# Designing a nanobody against a desulfoferrodoxin domain protein

The target is a bacterial protein containing a desulfoferrodoxin ferrous iron-binding domain. Its site spans β-strands and adjoining loops, where acidic side chains lie among histidines and an exposed tryptophan.

Target sequence, possibly a single domain: MEPQVEPKEKHIPVIEKLEDNKVIVKVGAVEHPMTEEHFIEWIELYKSGELVKHVDLKPSDKPEATFEVEFESLDDLMAKEHCNLHGTWQSDKEEMVV

Starting nanobody: QVQLVESGGALVQPGGSLRLSCAASGFTLSNLSERWYRQAPGKEREWVAGMYGKNEYRSYEDSVKGRFTISRDDARNTVYLQMNSLKPEDTAVYYCNVHYGRFYWGQGTQVTVSS

Structure prediction before any mutation:
């Protein structure tokens, strides 16, 4: 068997439409741990390259955040998240960014 | 033992400036995530600013962007919050917070902005 690597599915942020002007960003397709030792420190949403909002998270939070934002297509949106152990990840990339 | 001690809180007039300090002992701040929170009377403690990891990525709550700056002096093992253009809304107890295996908090320093 291959060695287990930190699954990309727990890190790549997923953007879902909730309403015409609201999205939720979940980290990730498989829910990331939220413990004091290992958690998602923040989630950010970008629209067309511009930061919309930074949401700071605590271990007591779910690894997700909702954003009110005007958009025509989800393709205009990109999300980033930062894990205290595994760096920064983006919704439009399958590898850790930093 | 791990300790965080905030200082620098004071009474200031609107438009004034303050620099808050959070001195750490028992561990080294560099490469960690440091945050400032504040708690106004009758409100929940809220995140204000953070500096995250080795890259020292800095982020700020919307109402303080452009007015507040988080920084760190590694030689003094101290994180700072420079607060400019202070408003009455900034009145709160300010806490520093550091994650080092778990979260550590200081006891807070009072900032009062009043004419």
């Amino acid at each position: 068997m291959e060695p287990q690597v930190e699954p990309k599915e727990k890190h790549i942020p997923v953007i879902e439409k909730l309403e015409d002007n609201k999205v939720i960003v979940k980290v990730g397709a498989v829910e990331h741990p939220m413990t004091e030792e290992h958690f998602i420190e923040w989630i950010e949403l970008y629209k067309s390259g511009e930061l919309v909002k930074h949401v700071d998270l605590k271990p007591s939070d779910k690894p997700e955040a909702t954003f009110e934002v005007e958009f025509e297509s989800l393709d205009d949106l990109m999300a980033k998240e930062h894990c205290n152990l595994h760096g920064t990840w983006q919704s439009d990339k399958e590898e850790m960014v930093v | 033992q791990v300790q965080l001690v905030e200082s620098g809180g004071a009474l200031v007039q609107p438009g004034g400036s303050l620099r808050l300090s959070c001195a750490a002992s028992g561990f080294t701040l560099s490469n960690l995530s440091e945050r400032w929170y504040r708690q106004a009377p009758g409100k929940e403690r809220e995140w204000v600013a953070g500096m995250y990891g080795k890259n020292e990525y800095r982020s700020y709550e919307d109402s303080v962007k452009g007015r507040f700056t988080i920084s760190r002096d590694d030689a003094r093992n101290t994180v700072y919050l420079q607060m400019n253009s202070l408003k009455p809304e900034d009145t709160a107890v300010y806490y520093c917070n550091v994650h080092y295996g778990r979260f550590y908090w200081g006891q807070g320093t009072q900032v009062t902005v009043s004419s």

All structures, and every effect of a substitution on binding, are computed rather than measured. Each candidate is built from and compared with the best design so far, the incumbent. Numbering is sequential along each chain and follows no antibody scheme. Residues belong to the nanobody unless labelled as the target's.

## 1. E34M+Y57L+H99Y

With E34M+Y57L+H99Y, predicted affinity is higher, and all three substitutions are kept. In CDR2, Y57 lay against target W42 and hydrogen-bonded to target E44, whereas L57 rests on target H82. In CDR3, H99 bonded to the backbone of target E36 and touched target F39. The longer Y99 also bonds to target E36 and reaches target K58 and P59. Position 34 makes no lasting contact in either form.

The nanobody also shifts. Framework residues Y37 and D62 gain hydrogen bonds to target D56 and the target L51 backbone, respectively, while R35 loses its salt bridge to target E41 and S59 its bond to target H54. No single substitution can take the credit.

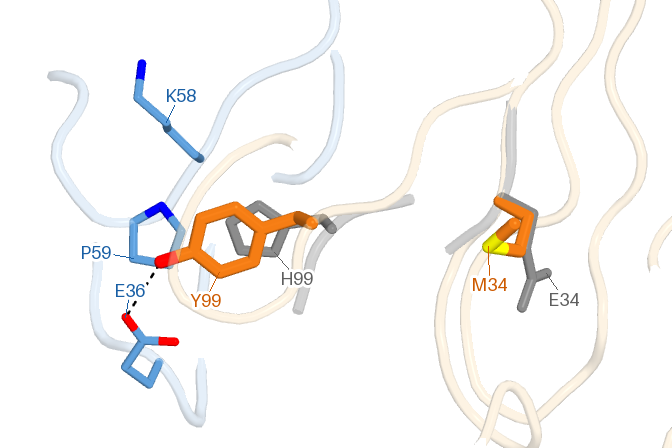
H99Y and E34M with target E36, K58 and P59, the old binder overlaid on the new pose (old side chains gray, new orange, target blue). These views use one predicted model apiece and draw its polar contacts as dashes; the discussion ignores those that don't recur across predictions.

## 2. R35G

R35G is predicted to be severely damaging and is discarded. R35, in CDR1, lies against target D56 and forms a salt bridge with it. Glycine offers neither reach nor charge, which probably explains the loss, although the candidate cannot be placed reliably on the target.

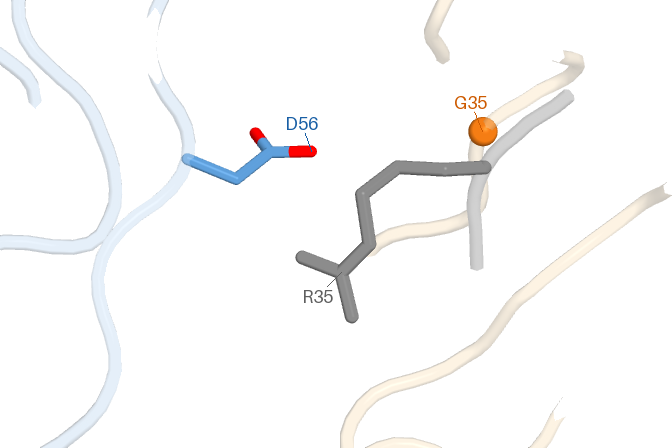
R35G beside target D56.

## 3. S59N

S59N is superior by the score and enters the incumbent. Serine at this CDR2 position only grazes target E44. The longer asparagine hydrogen-bonds to it, suggesting that its amide spans a gap the hydroxyl could not.

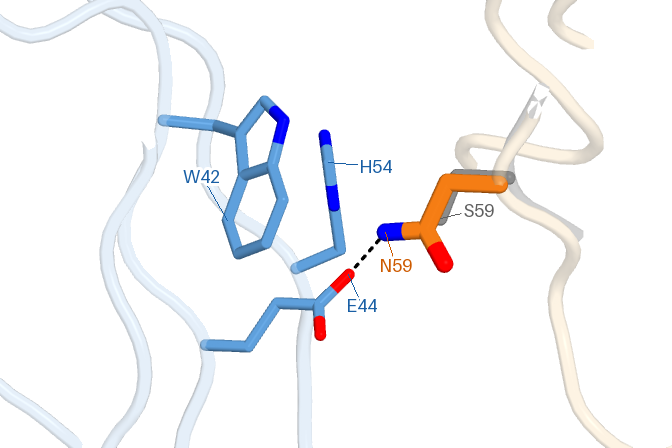
S59N with target W42, E44 and H54.

## 4. Y52P+N59S+Y99W

Y52P+N59S+Y99W has far lower predicted affinity, so the incumbent stands. Y52, in CDR2, nestles among target E41, W42, H54 and D56, hydrogen-bonding to the last two. Proline removes its ring and hydroxyl, while the other substitutions replace the partners of target E44 and E36. No dependable pose emerges, and the blame cannot be divided.

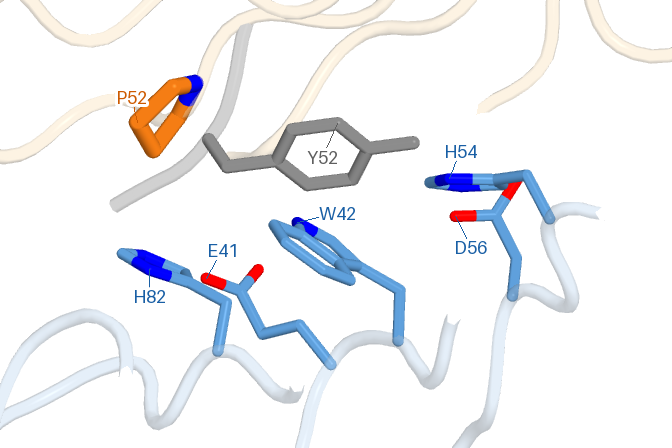
Y52P overlaid on the incumbent's pose, with target E41, W42, H54 and D56.

## 5. Y52F

By the score, Y52F is greatly inferior, and tyrosine stays. Phenylalanine still touches target W42 and H54, but loses both hydrogen bonds and its contact with target E41 and D56. Elsewhere, D62 comes near the like-charged target E50. Since only a hydroxyl is removed, that group appears essential for seating the ring in these polar surroundings.

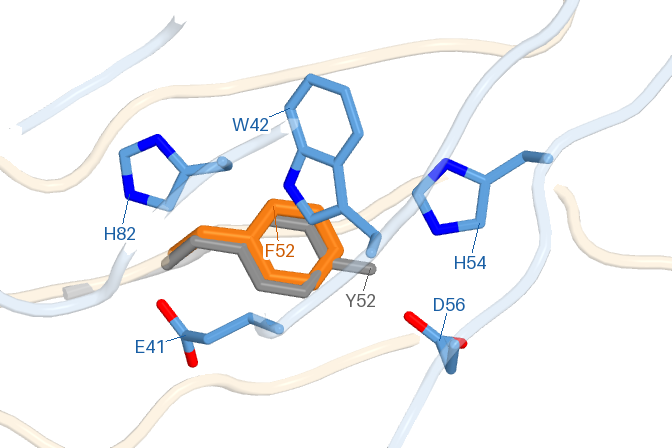
Y52F among target E41, W42, H54 and D56.

## 6. S33T+Y52K+F103L

For S33T+Y52K+F103L, predicted affinity is much lower, and nothing is kept. In the incumbent, S33 hydrogen-bonds to target E41 and F103 leans on target K58. Lysine at 52 might seem suited to acidic neighbours, but probably cannot reproduce tyrosine's shape and bonding. With three substitutions and an uncertain pose, this remains an inference.

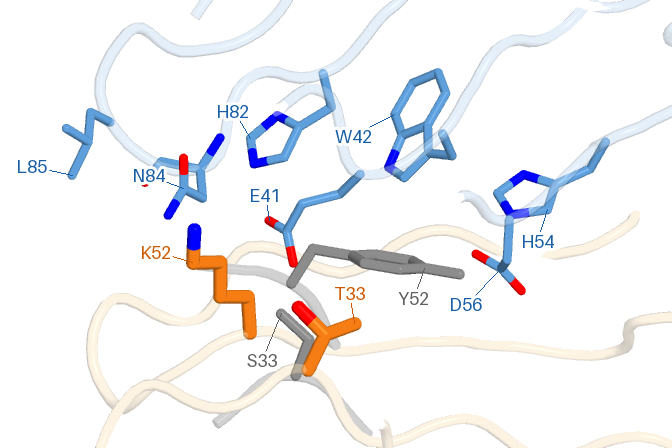
Y52K and S33T overlaid on the incumbent's pose, near target E41, W42, H54 and D56.

## 7. Y52W

Y52W is predicted to be highly damaging and is rejected. The candidate has no convincing placement. Tryptophan is aromatic and can donate a hydrogen bond, but its bulk and differently positioned donor probably prevent tyrosine's pairing with target H54 and D56.

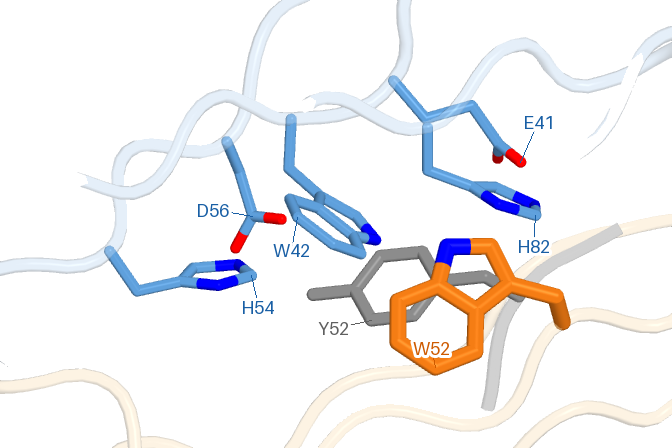
Y52W overlaid on the incumbent's pose, among target E41, W42, H54 and D56.

## 8. L57Y+N59S+Y99H

L57Y+N59S+Y99H is far inferior by the score and is dropped. It restores the starting sequence except for M34, replacing the side chains that meet target H82, E44 and E36, and its pose is unresolved. M34 alone evidently cannot sustain the predicted gains.

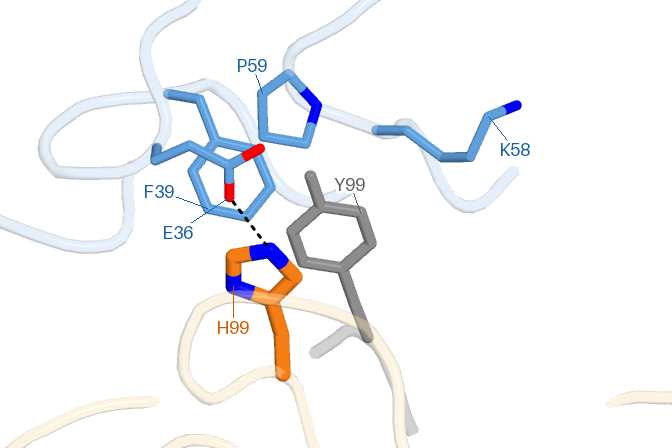
Y99H with target E36, F39, K58 and P59.

## 9. G53K

G53K lowers predicted affinity, so glycine remains. The G53 backbone hydrogen-bonds to target E41, whereas lysine merely brushes target E41 and N84. Adding a side chain may disturb the close approach of CDR2, and a new contact between K54 and target H82 does not compensate.

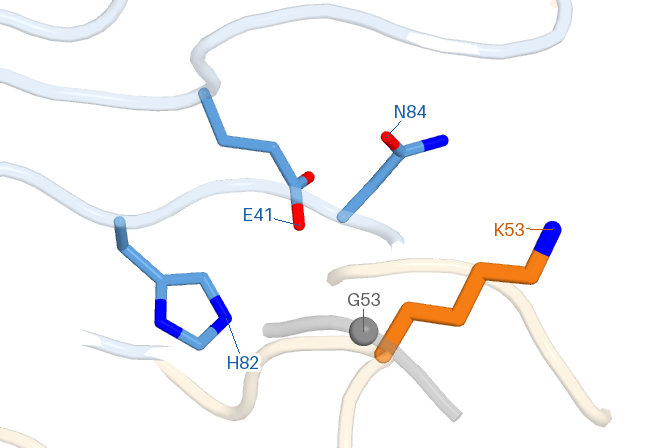
G53K near target E41, H82 and N84.

## 10. R35H+Y52G+G53S

R35H+Y52G+G53S gives much lower predicted affinity and is set aside. No trustworthy pose is found. R35 and Y52 both engage target D56, while Y52 and G53 engage target E41, so the combination plausibly dismantles the contacts around both acids.

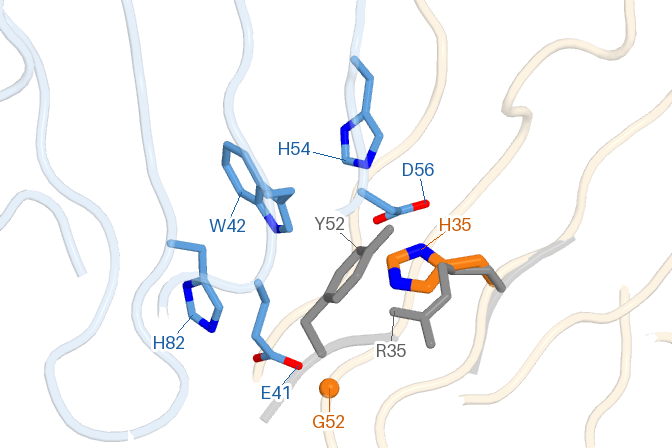
Y52G and R35H overlaid on the incumbent's pose, with target E41, W42, H54 and D56.

## 11. L29V+L57F+N59S

L29V+L57F+N59S is predicted to be very damaging, leaving the incumbent in place. Position 29 has no stable contact before or after. F57 keeps contact with target H82 and adds target W42, but S59 gives up the hydrogen bond to target E44. That loss probably contributes, given candidate 3, though the other substitutions may also carry a cost.

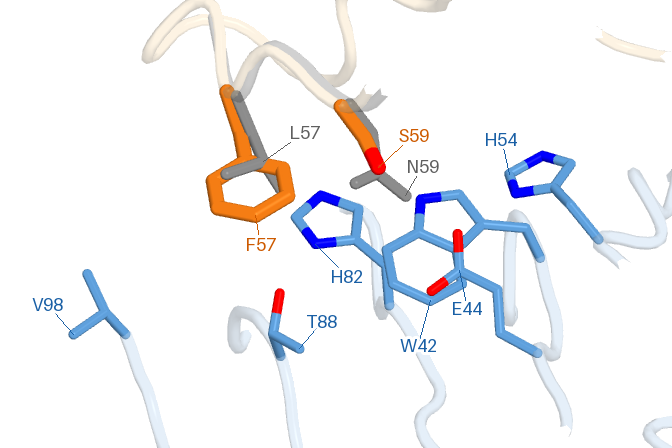
L57F and N59S with target W42, E44, H54 and H82.

## 12. Y52F+N59L+Y99R

Y52F+N59L+Y99R proves far inferior by the score and is not retained. Its placement is uncertain, but Y52F was already very costly alone. Leucine also lacks the amide that bonds to target E44, and arginine replaces the ring lying against target K58 and P59. Their separate effects are unknown.

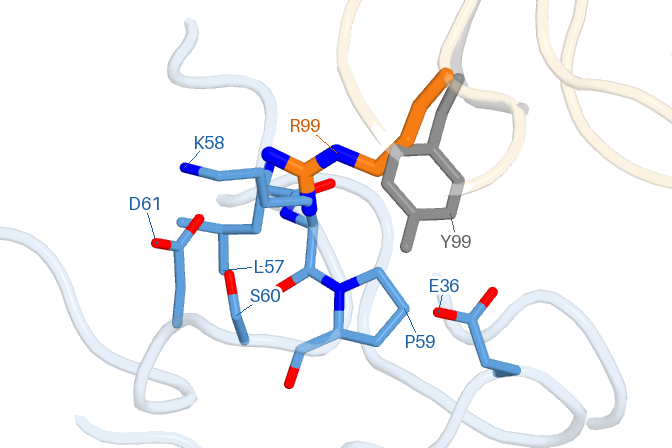
Y99R overlaid on the incumbent's pose, near target E36, K58 and P59.

## 13. N55D

N55D is predicted to be advantageous and is carried forward. N55 had no persistent contact, whereas aspartate hydrogen-bonds to target H82. Neighbouring K54 also gains a backbone-to-backbone bond with target N84. A carboxylate is a good acceptor for histidine, though the benefit could also come from better seating of the loop.

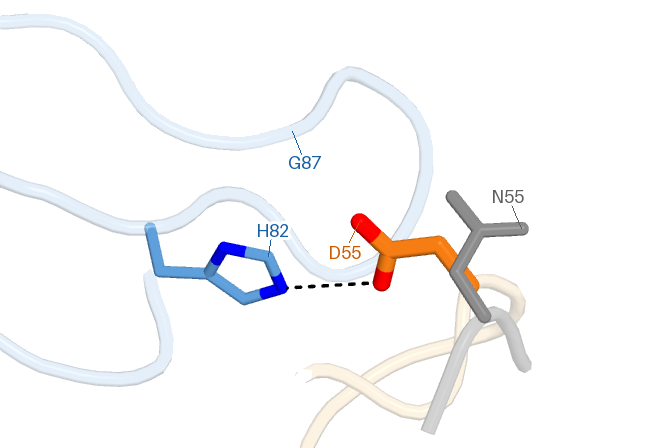
N55D beside target H82 and G87.

## 14. R102E

R102E leaves predicted affinity about the same and is not adopted. Neither side chain steadily engages the target, which may be why reversing this CDR3 charge matters little, even against an acidic site.

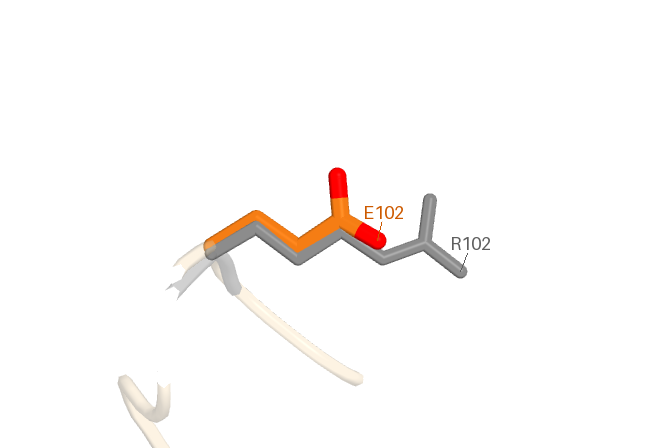
R102E, with no target residue close enough to draw.

## 15. L57I

With L57I, predicted affinity is lower, and leucine is retained. Both isomers rest on target H82, and N59 even gains contact with target W42. The contacts do not explain the loss, though isoleucine's branching near the backbone may fit less well.

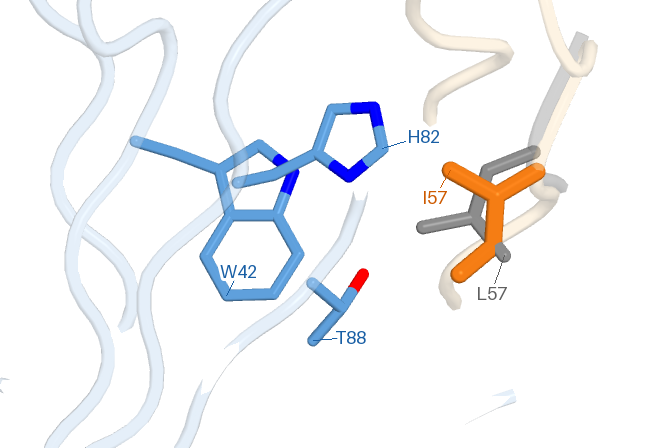
L57I with target W42, H82 and T88.

## 16. L29V+E56G+R102E

L29V+E56G+R102E is predicted to be tolerated, roughly matching the incumbent without replacing it. None of these positions holds a steady contact in either design. The bond from D55 to target H82 disappears at no evident cost, a reason to doubt that it alone explains candidate 13.

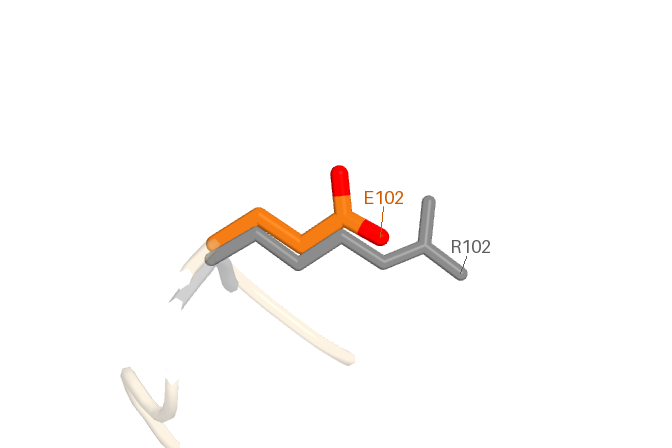
R102E in the combined candidate, with no target residue near enough to show.

## 17. R58I

R58I is inferior by the score, so arginine stays. Neither residue makes lasting contact with the target, leaving the result unexplained. An indirect effect on neighbouring L57 and N59 is possible.

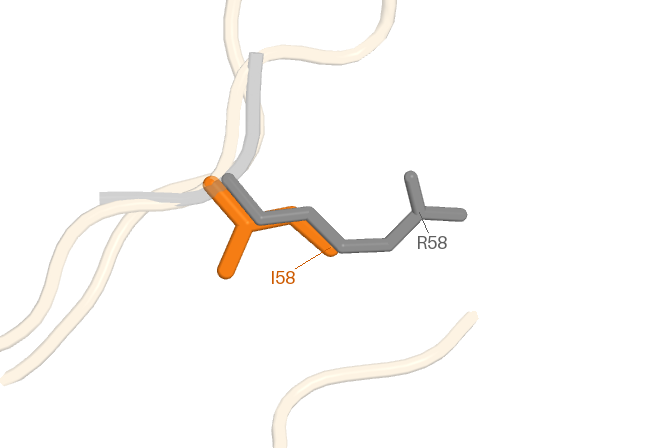
R58I, with no target residue within drawing range.

## The final design and what the target favors

The best design is candidate 13, carrying E34M+N55D+Y57L+S59N+H99Y. Its predicted affinity is far higher than that of the starting nanobody, and its interface is modelled with moderate confidence.

Final sequence: QVQLVESGGALVQPGGSLRLSCAASGFTLSNLSMRWYRQAPGKEREWVAGMYGKDELRNYEDSVKGRFTISRDDARNTVYLQMNSLKPEDTAVYYCNVYYGRFYWGQGTQVTVSS

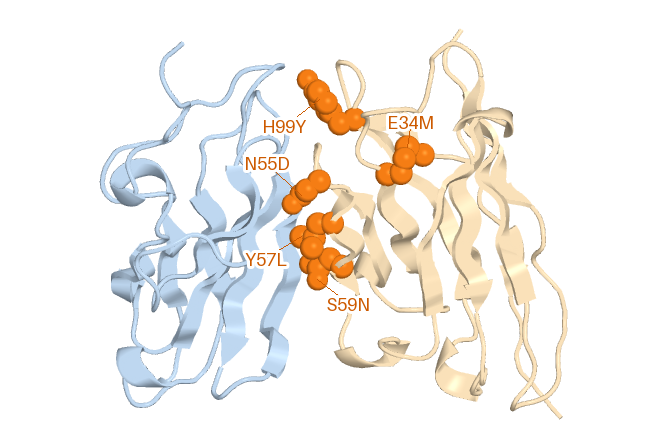
The final complex, with the target pale blue, the nanobody pale orange and the substituted side chains as orange spheres.

The predictions favor an interface centred on CDR2. Position 52 needs tyrosine, with its ring against target W42 and its hydrogen bonds to target H54 and D56. Around it, they favor glycine at 53 for a backbone bond to target E41, aspartate at 55 and leucine at 57 beside target H82, and asparagine at 59 to reach target E44. Arginine is preferred at 35, against target D56, although the final model shows contact without the earlier salt bridge. Tyrosine at 99 covers target E36, K58 and P59, but its individual contribution is untested.

The changes to avoid are replacing Y52, even with another aromatic residue, removing the R35 side chain, and placing lysine at 53 or isoleucine at 57 or 58. Positions 29, 56 and 102 appear more permissive. On this acidic surface, the predictions favor well-placed hydrogen bonds and closely fitting side chains over simply adding positive charge.